Reshaping a minibinder for an AbiEi antitoxin domain

The target is an AbiEi antitoxin C-terminal domain-containing protein from Agromyces: MARLPAVLRTDDLPLPELCAARLDGELMAIGGGWCPVDEPDLPALRAAAVAPVSPGRLIVERRSAAWVHGALPAPPAVAEYCIPYADRGSSWIDPSCIVREVVIEAAEVVEIGGIRCTTPTRTGFDLLRDAEADDAEVAWVVGALLETTPGLDERLRTRVAAAHRLPHKSRALARLEAAVRQPSLTR

The starting binder has 68 residues: PLPYSEEAAKRLARHDIRNIVAVLADPGSSPQERRRAELYLRLLRPFAARYGLDAFLERERERERRRH

This is the structural model for those sequences.
């Protein structure tokens, strides 16, 4: 381990020792790794848990970013990343994760615990326009992002409106309106 | 994930021991870093004892004391 990371993997300790420590109550599972049970559950820990194996060019996005931002109770089973179109083909891609090549501006990326992640606005925008995702699921996740991020609803309306050639723009707006109207009593 | 082997595990453990000892010996280490180092050392001790790394651990502690 370079410094002492908050999230351990098999490159840090052998798998039998990680499993034994979890059974002994010293570590708990988080994302694709293990962390001490007393680590604060904050965005930096979550970012470390979904960090790509080949850091530097990959950016945590969509449901993985929503989890990092505190909008989900658990990370998605398959980590989701994007890579700027200009950087495509520059990193080895882990077949156990999803990587999209995207157009993304520097202002849409934040660094959390040394890990590059989409901003809440870009995260919400990407979720709203995900054609393969279920409408109710998207509305739920975006609604949770709205609760953790003041003013995000106005920023998302602006971002969707500014997207001149967004496929299924009316669907994205409908998802946003559903997200705004959701009850938040169980979050 | 790479196949497990005892020699790879020993190399990993020696690397981990160096990092852990460096953090514990460094007065600039944060309380969080120090707590992690103490935990991770505790997790490694049974492995270190089993594979003859206790002497390496003590040598690393001595080296770090001399540096600080």
């Amino acid at each position: 381990m370079a410094r002492l990371p908050a999230v351990l993997r098999t490159d840090d300790l052998p798998l039998p020792e990680l499993c034994a420590a979890r059974l002994d109550g010293e570590l708990m599972a988080i994302g694709g790794g293990w962390c001490p049970v007393d680590e604060p559950d904050l965005p930096a820990l979550r970012a470390a848990a979904v960090a790509p194996v080949s850091p530097g060019r990959l950016i945590v996005e969509r449901r993985s970013a929503a989890w990092v931002h505190g909008a989900l109770p658990a990370p998605p089973a398959v980590a989701e990343y994007c890579i700027p179109y200009a950087d495509r083909g520059s990193s080895w891609i882990d077949p156990s994760c999803i990587v999209r090549e995207v157009v993304i501006e520097a202002a849409e990326v934040v660094e959390i615990g040394g890990i590059r992640c989409t901003t809440p606005t870009r995260t919400g925008f990407d979720l709203l326009r995900d054609a393969e995702a279920d409408d109710a699921e998207v509305a739920w996740v975006v609604g949770a992002l709205l609760e953790t991020t003041p003013g995000l609803d106005e920023r998302l309306r602006t971002r969707v409106a500014a997207a001149h050639r967004l496929p299924h723009k009316s669907r994205a707006l409908a998802r946003l309106e559903a997200a705004v109207r959701q009850p938040s009593l169980t979050r | 994930p790479l196949p497990y082997s005892e020699e790879a595990a020993k190399r990993l453990a020696r690397h981990d021991i160096r990092n852990i000892v460096a953090v514990l010996a460094d007065p600039g280490s944060s309380p969080q870093e120090r707590r992690r180092a103490e935990l991770y050392l505790r997790l490694l001790r049974p492995f270190a004892a089993r594979y003859g790394l206790d002497a390496f651990l003590e040598r690393e502690r001595e080296r770090e004391r001399r540096r600080h």

The site consists mostly of target loops, spanning Arg3 to Pro14 and Asp38 to Pro40, along with helical Glu17 and Ala21, loop residue Glu26, and strand residues Leu27 and Pro36. The binder meets it with two helices. All structures and binding effects here are computed, and none has been tested by experiment. Each step mutates the incumbent, the best design so far, and is judged against it.

Problem 1. True or false: relative to the starting design, D16Q is predicted to favor binding.

Solution. True. On the binder's first helix, Asp16 only grazes target Asp12 and Leu13. Gln16 packs against both and hydrogen-bonds to the Asp12 backbone, while binder Phe47 gains contact with target Glu17. A longer, neutral side chain probably suits this acidic loop better. D16Q is carried forward.

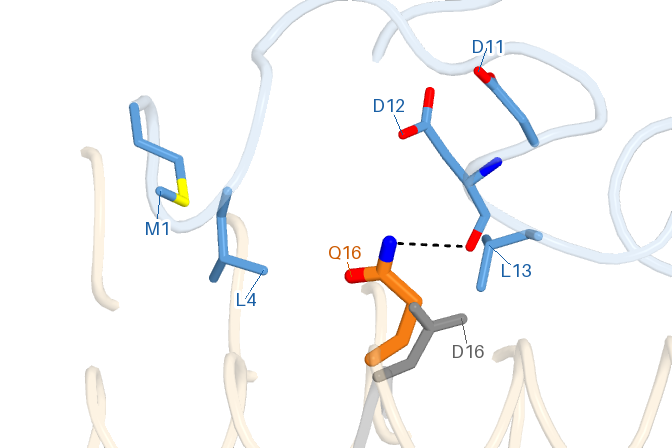
D16Q near target Asp11, Asp12 and Leu13, with the old side chain gray, the new one orange and target residues blue. Dashes in these pictures mark polar contacts in a single prediction; the text counts only contacts that most of the models share.

Problem 2. Compare E33Y + R42K with the incumbent: which is predicted to bind more tightly?

Solution. Neither; they look equivalent. On the second helix, Glu33 gives up a salt bridge to target Arg3, but Tyr33 hydrogen-bonds to the backbone of target Ala2 and Leu4 and rests against Leu4. Lys42 preserves the salt bridge that Arg42 makes with target Glu26. The exchanges appear to balance, and the incumbent stays.

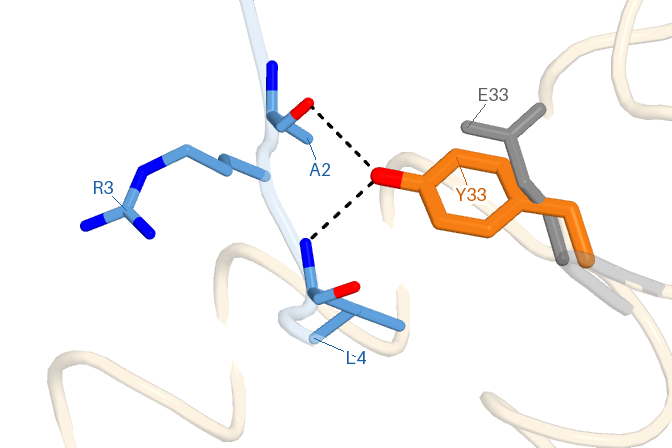
E33Y beside target Ala2, Arg3 and Leu4.

Problem 3. Is L12Y + A22L expected to enhance or reduce affinity?

Solution. It is expected to reduce it. Binder Leu12, on the first helix, lies along the target loop from Asp11 to Pro14, whereas Tyr12 finds no lasting contact. Binder Gln16 also loses its hold on that loop. Position 22 goes from brushing target Arg3 to making no steady contact. A poorly fitting ring at 12 is the likelier cause, though the mutations are not separated.

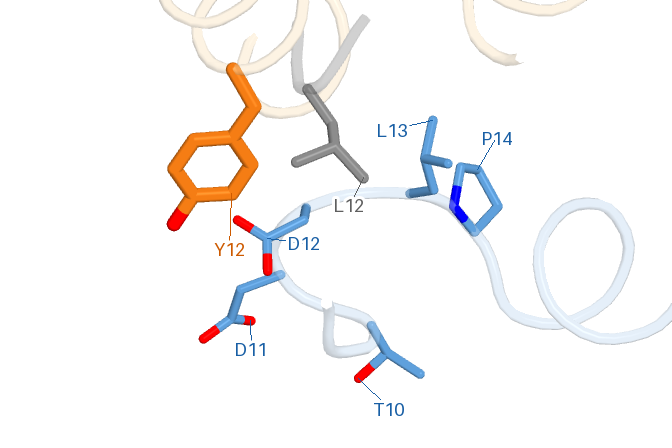
L12Y beside the target loop from Thr10 to Pro14.

Problem 4. In the model, does H15W + L43M tighten or loosen the complex?

Solution. It loosens the modelled complex. Neither histidine nor tryptophan at binder position 15 steadily touches the target. On the second helix, Met43 packs against target Ala21 and Leu27 just as Leu43 does. Binder Leu39 loses contact with target Glu26, but that small change does not clearly explain the result.

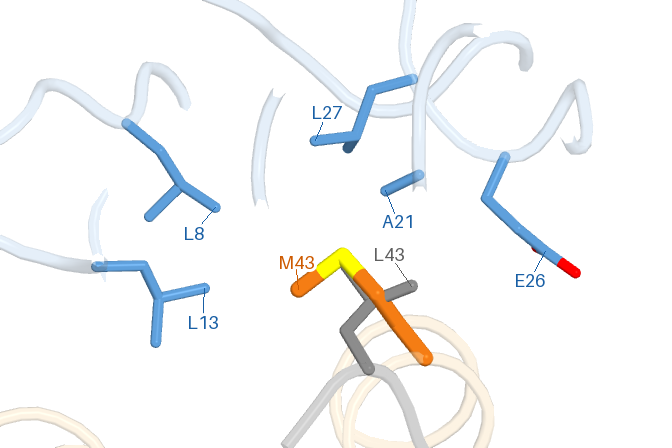
L43M among target Leu13, Ala21, Glu26 and Leu27.

Problem 5. Is R36V a predicted upgrade?

Solution. No, it is a large downgrade. From the second helix, Arg36 hydrogen-bonds to the backbone of target Leu4, packs against Ala6 and forms a salt bridge with Glu39. With valine, the binder cannot be placed on the target with confidence. A short hydrocarbon side chain can supply neither polar interaction, which suggests that arginine's reach and charged tip anchor the complex.

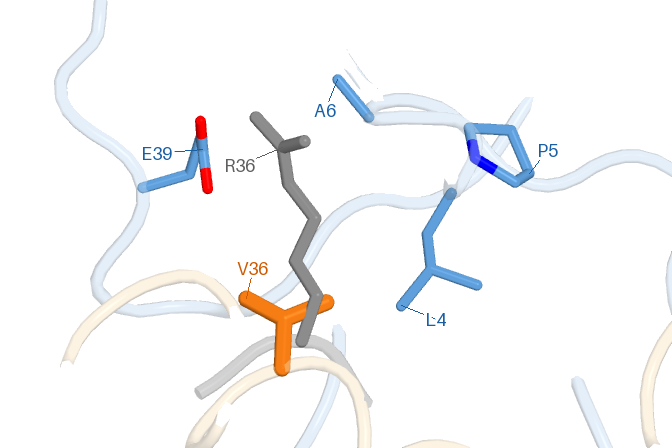
R36V near target Leu4, Ala6 and Glu39.

Problem 6. True or false: I20L + A22K is predicted to favor binding.

Solution. False; predicted binding is essentially unaffected. On the first helix, Leu20 covers target Leu4 as Ile20 does, so either greasy side chain seems to serve. Lys22 makes no stable contact. Binder Gln16 slips off target Leu13 and binder Gln32 loses its hydrogen bond to target Glu39, at little apparent cost. The incumbent stays.

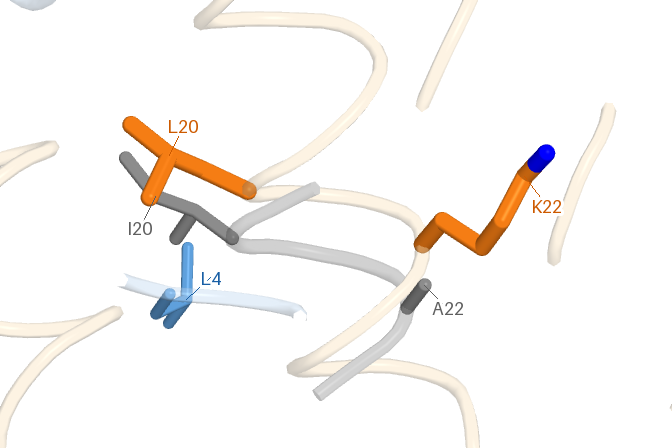
I20L + A22K, shown with target Leu4.

Problem 7. Which should bind more tightly in the model, R36I + L43F or the incumbent?

Solution. The incumbent, by a wide margin. The variant has no reliable bound arrangement, so its contacts cannot be read. Like valine, Ile36 lacks the chemistry to bond with the target's Leu4 backbone and Glu39. That could account for the whole loss, leaving it unknown whether Phe43 fits against target Ala21 and Leu27.

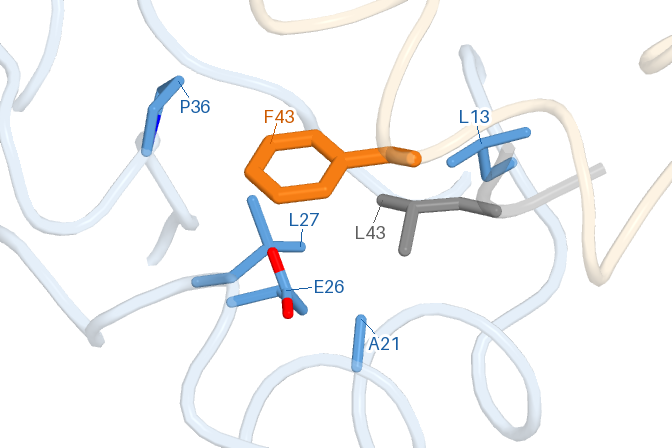
L43F near target Ala21, Glu26, Leu27 and Pro36.

Problem 8. Is L12N + L39A expected to raise or lower affinity?

Solution. It is expected to lower it sharply. Asn12 trades leucine's broad packing for a hydrogen bond to the backbone of target Asp11, and binder Gln16 again loses the loop. On the second helix, Ala39 still meets target Pro36 but no longer reaches Glu26. Both helices shed nonpolar surface, so either mutation could contribute.

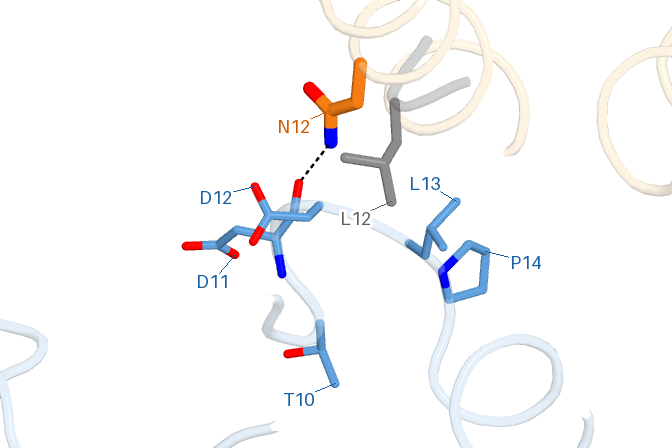
L12N alongside target Asp11, Asp12, Leu13 and Pro14.

Problem 9. Does Q16M + L43I tighten or loosen the computed complex?

Solution. It tightens the computed complex. Met16 gives up glutamine's hydrogen bond yet still lies against target Asp12 and Leu13, so that bond appears dispensable. Ile43 retains target Ala21 and Leu27 and adds Glu26, while binder Asn19 picks up target Leu4. Better nonpolar fit is a plausible reason, though neither mutation can be credited alone. Both join the incumbent.

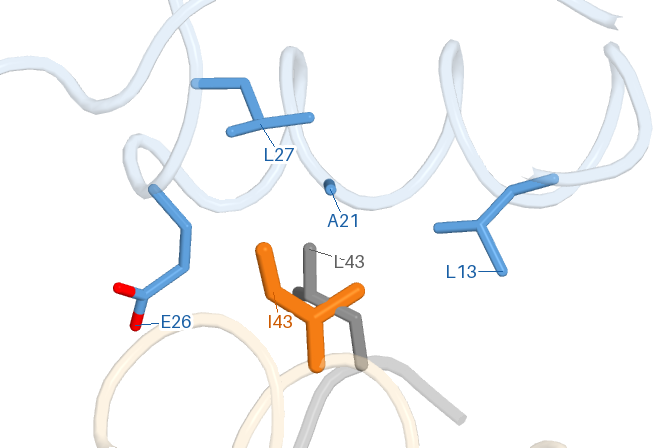
L43I among target Leu13, Ala21, Glu26 and Leu27.

Problem 10. Is L2W + N19S an upgrade in predicted binding?

Solution. No, more of a sidegrade. Binder position 2, in the opening loop, has no persistent target contact as either residue. On the first helix, Ser19 keeps the hydrogen bond to the target Arg3 backbone and the contact with Leu4 that Asn19 shows in this comparison, losing only packing against Arg3. A smaller neutral side chain seems adequate, but neither mutation is kept.

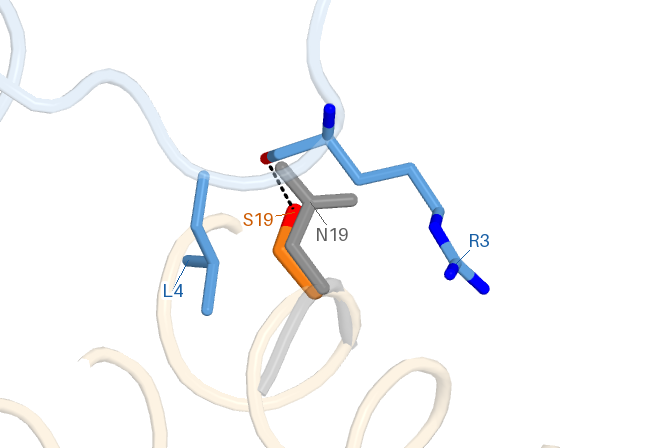
N19S next to target Arg3 and Leu4.

Problem 11. True or false: M16I + Y40F would favor binding in the model.

Solution. False; it is predicted to disfavor binding strongly. Ile16 keeps target Leu13 but loses Asp12. On the second helix, Phe40 preserves tyrosine's packing against target Leu4, Leu8 and Pro36, but has no hydroxyl to bond with the Pro5 backbone. Leaving a backbone group unpaired among nonpolar residues could be costly, although this pair alone cannot assign the blame.

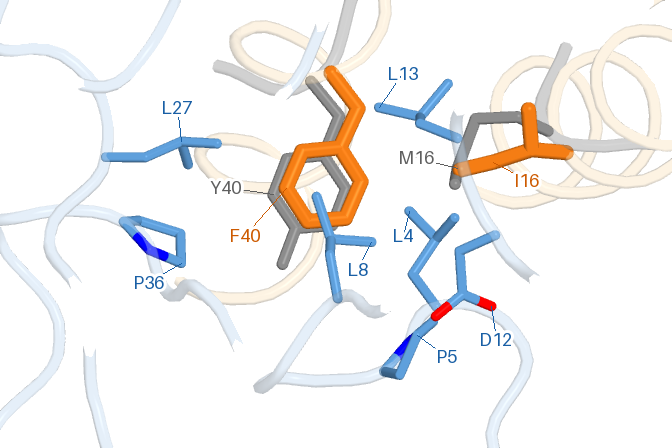
M16I + Y40F with target Leu4, Pro5, Leu8, Asp12, Leu13 and Pro36.

Problem 12. Compare M16I + F47H with the incumbent: which has the tighter predicted binding?

Solution. They come out about level. Ile16 now touches target Pro5 and Asp12 rather than Asp12 and Leu13. On the second helix, His47 keeps target Glu17 but loses Pro14, while binder Tyr51 gains a hydrogen bond to Glu17. Since Ile16 is tolerated here, Y40F becomes the likelier culprit in the previous step, unless His47 is compensating. The incumbent stays.

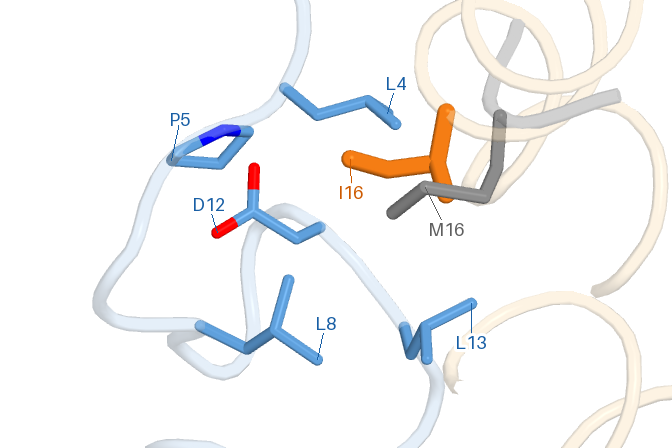
M16I near target Pro5, Leu8, Asp12 and Leu13.

Problem 13. Is Y40Q expected to be affinity-enhancing or affinity-reducing?

Solution. It is expected to be strongly reducing. Gln40 keeps the hydrogen bond to the target Pro5 backbone but loses the ring's contacts with Leu4, Leu8 and Pro36. A new salt bridge from binder Arg35 to target Asp38 does not rescue it. Taken with the phenylalanine variant, this suggests that position 40 needs both the ring and the hydrogen bond.

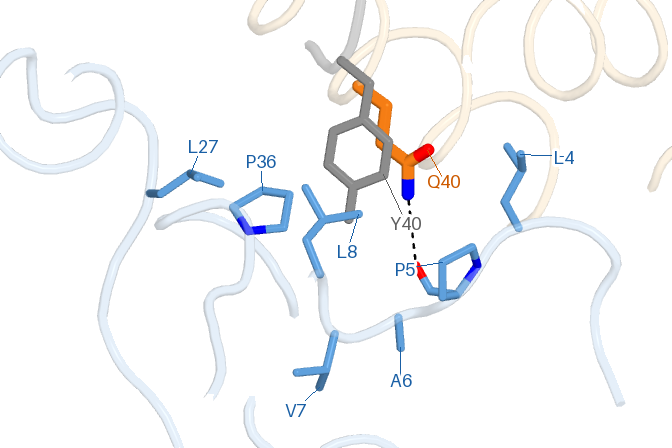
Y40Q among target Leu4, Pro5, Leu8 and Pro36.

Problem 14. In the model, does L44A + H68Q tighten or loosen the complex?

Solution. It tightens the modelled complex. Leu44, on the second helix, only skims target Leu13, and Ala44 has no steady contact. Neither does the binder's terminal residue 68, before or after. Elsewhere, binder Tyr51 gains packing and a hydrogen bond with target Glu17, while binder Leu12 loses target Asp11. Trimming position 44 may let the helix settle differently, but the contacts offer no direct explanation. Both mutations are carried forward.

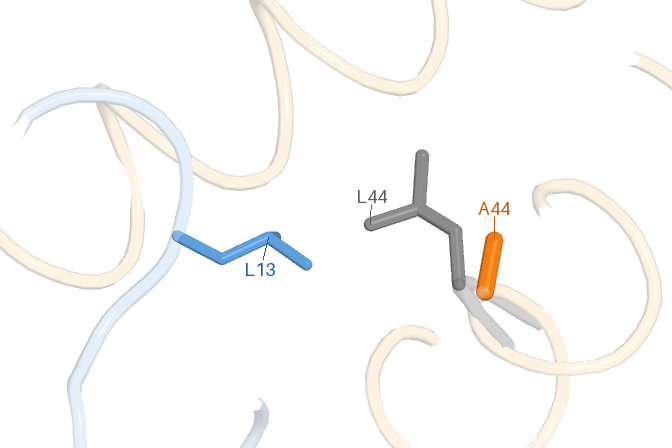
L44A beside target Leu13.

Problem 15. Is Y4K + N19D a predicted upgrade?

Solution. No, a downgrade. Tyr4, in the binder's opening loop, rests on target Pro14, a contact that Lys4 fails to maintain. Asp19 only skirts the target's Ala2 to Leu4, where Asn19 packs against Leu4. Binder Ala9 also loses target Pro14, and binder Leu12 loses target Asp12 and Leu13. Charges seem ill suited to these nonpolar contacts, though either mutation may be responsible.

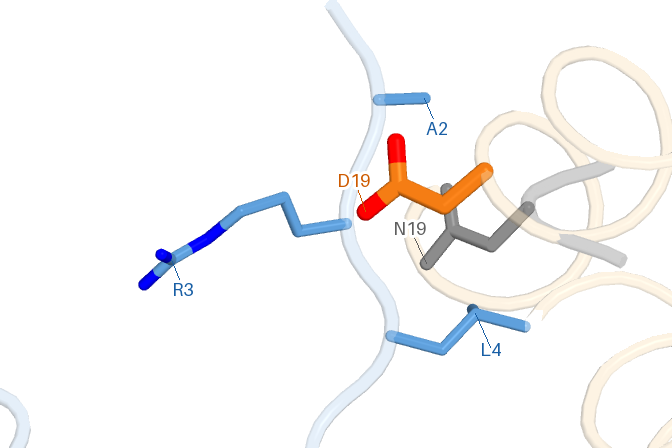
N19D near target Ala2, Arg3 and Leu4.

Problem 16. True or false: L12S + Y51I is predicted to favor binding.

Solution. False; it is predicted to weaken binding. Like asparagine, Ser12 bonds to the target Asp11 backbone but gives up packing on Asp12, Leu13 and Pro14. Binder Tyr4 and Ala9 lose target Pro14 too. On the second helix, Ile51 drops tyrosine's packing and hydrogen bond with target Glu17. Either loss could matter, but this fits a preference for leucine at 12.

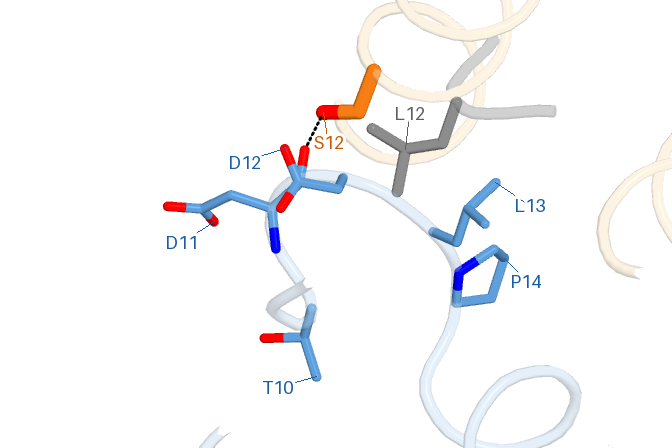
L12S beside the target loop from Thr10 to Pro14.

Problem 17. Which is predicted to bind more tightly, I43M or the incumbent?

Solution. Neither; they are about equal. Met43 keeps target Ala21 and Leu27, loses Glu26, and reaches Leu8 and Leu13. This nonpolar patch seems to accept more than one aliphatic shape. That points toward H15W as the liability in step 4, although the surrounding design has since changed. Ile43 stays.

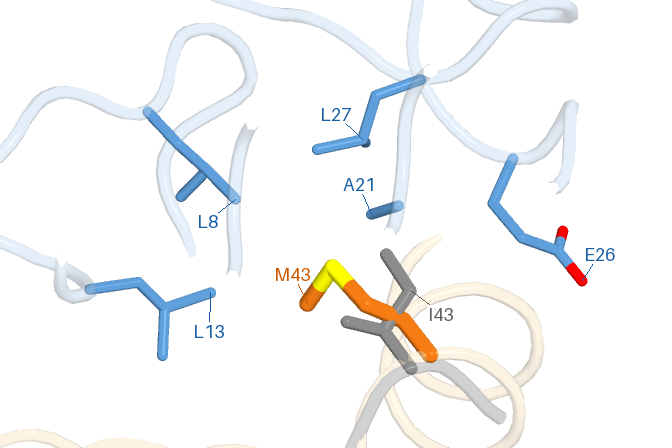
I43M among target Leu8, Leu13, Ala21, Glu26 and Leu27.

The best design is the incumbent from step 14, carrying D16M + L43I + L44A + H68Q relative to the start. Its interface is modelled with confidence, and it is predicted to bind far better than the starting design.

Its sequence is: PLPYSEEAAKRLARHMIRNIVAVLADPGSSPQERRRAELYLRIARPFAARYGLDAFLERERERERRRQ

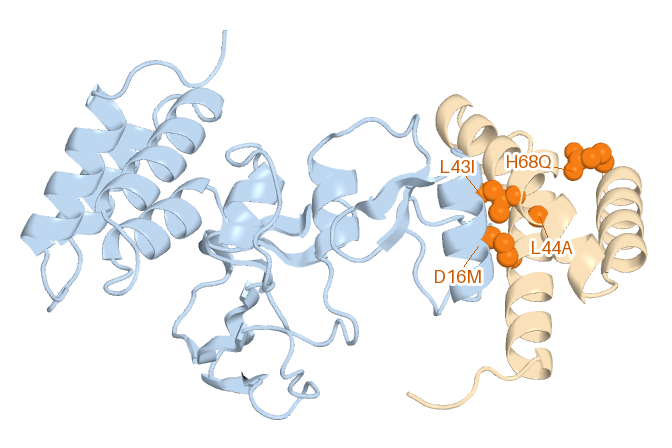
The final complex, with the target pale blue, the binder pale orange and side chains that differ from the start as orange spheres.

What does this target want? The predictions most clearly favor two binder anchors: Arg36, linking the target's Leu4 backbone to Glu39, and Tyr40, filling the space between target Leu4, Leu8 and Pro36 while bonding to the Pro5 backbone. Around them, they favor aliphatic side chains: leucine at 12 and methionine at 16 along the target's Asp12 to Pro14 loop, isoleucine or leucine at 20 over target Leu4, and isoleucine or methionine at 43 against target Ala21 and Leu27.

On evidence from paired mutations, the models also favor keeping binder Tyr4, Leu39 and Tyr51, a neutral residue at 19, and alanine at 44. Positive residues at binder positions 42 and 50 complement target Glu26 and Glu17, though only 42 is varied here. The predictions argue against short nonpolar residues at 36, removing either half of tyrosine's chemistry at 40, aspartate at 16, and, less certainly, small polar or bulky aromatic replacements for Leu12.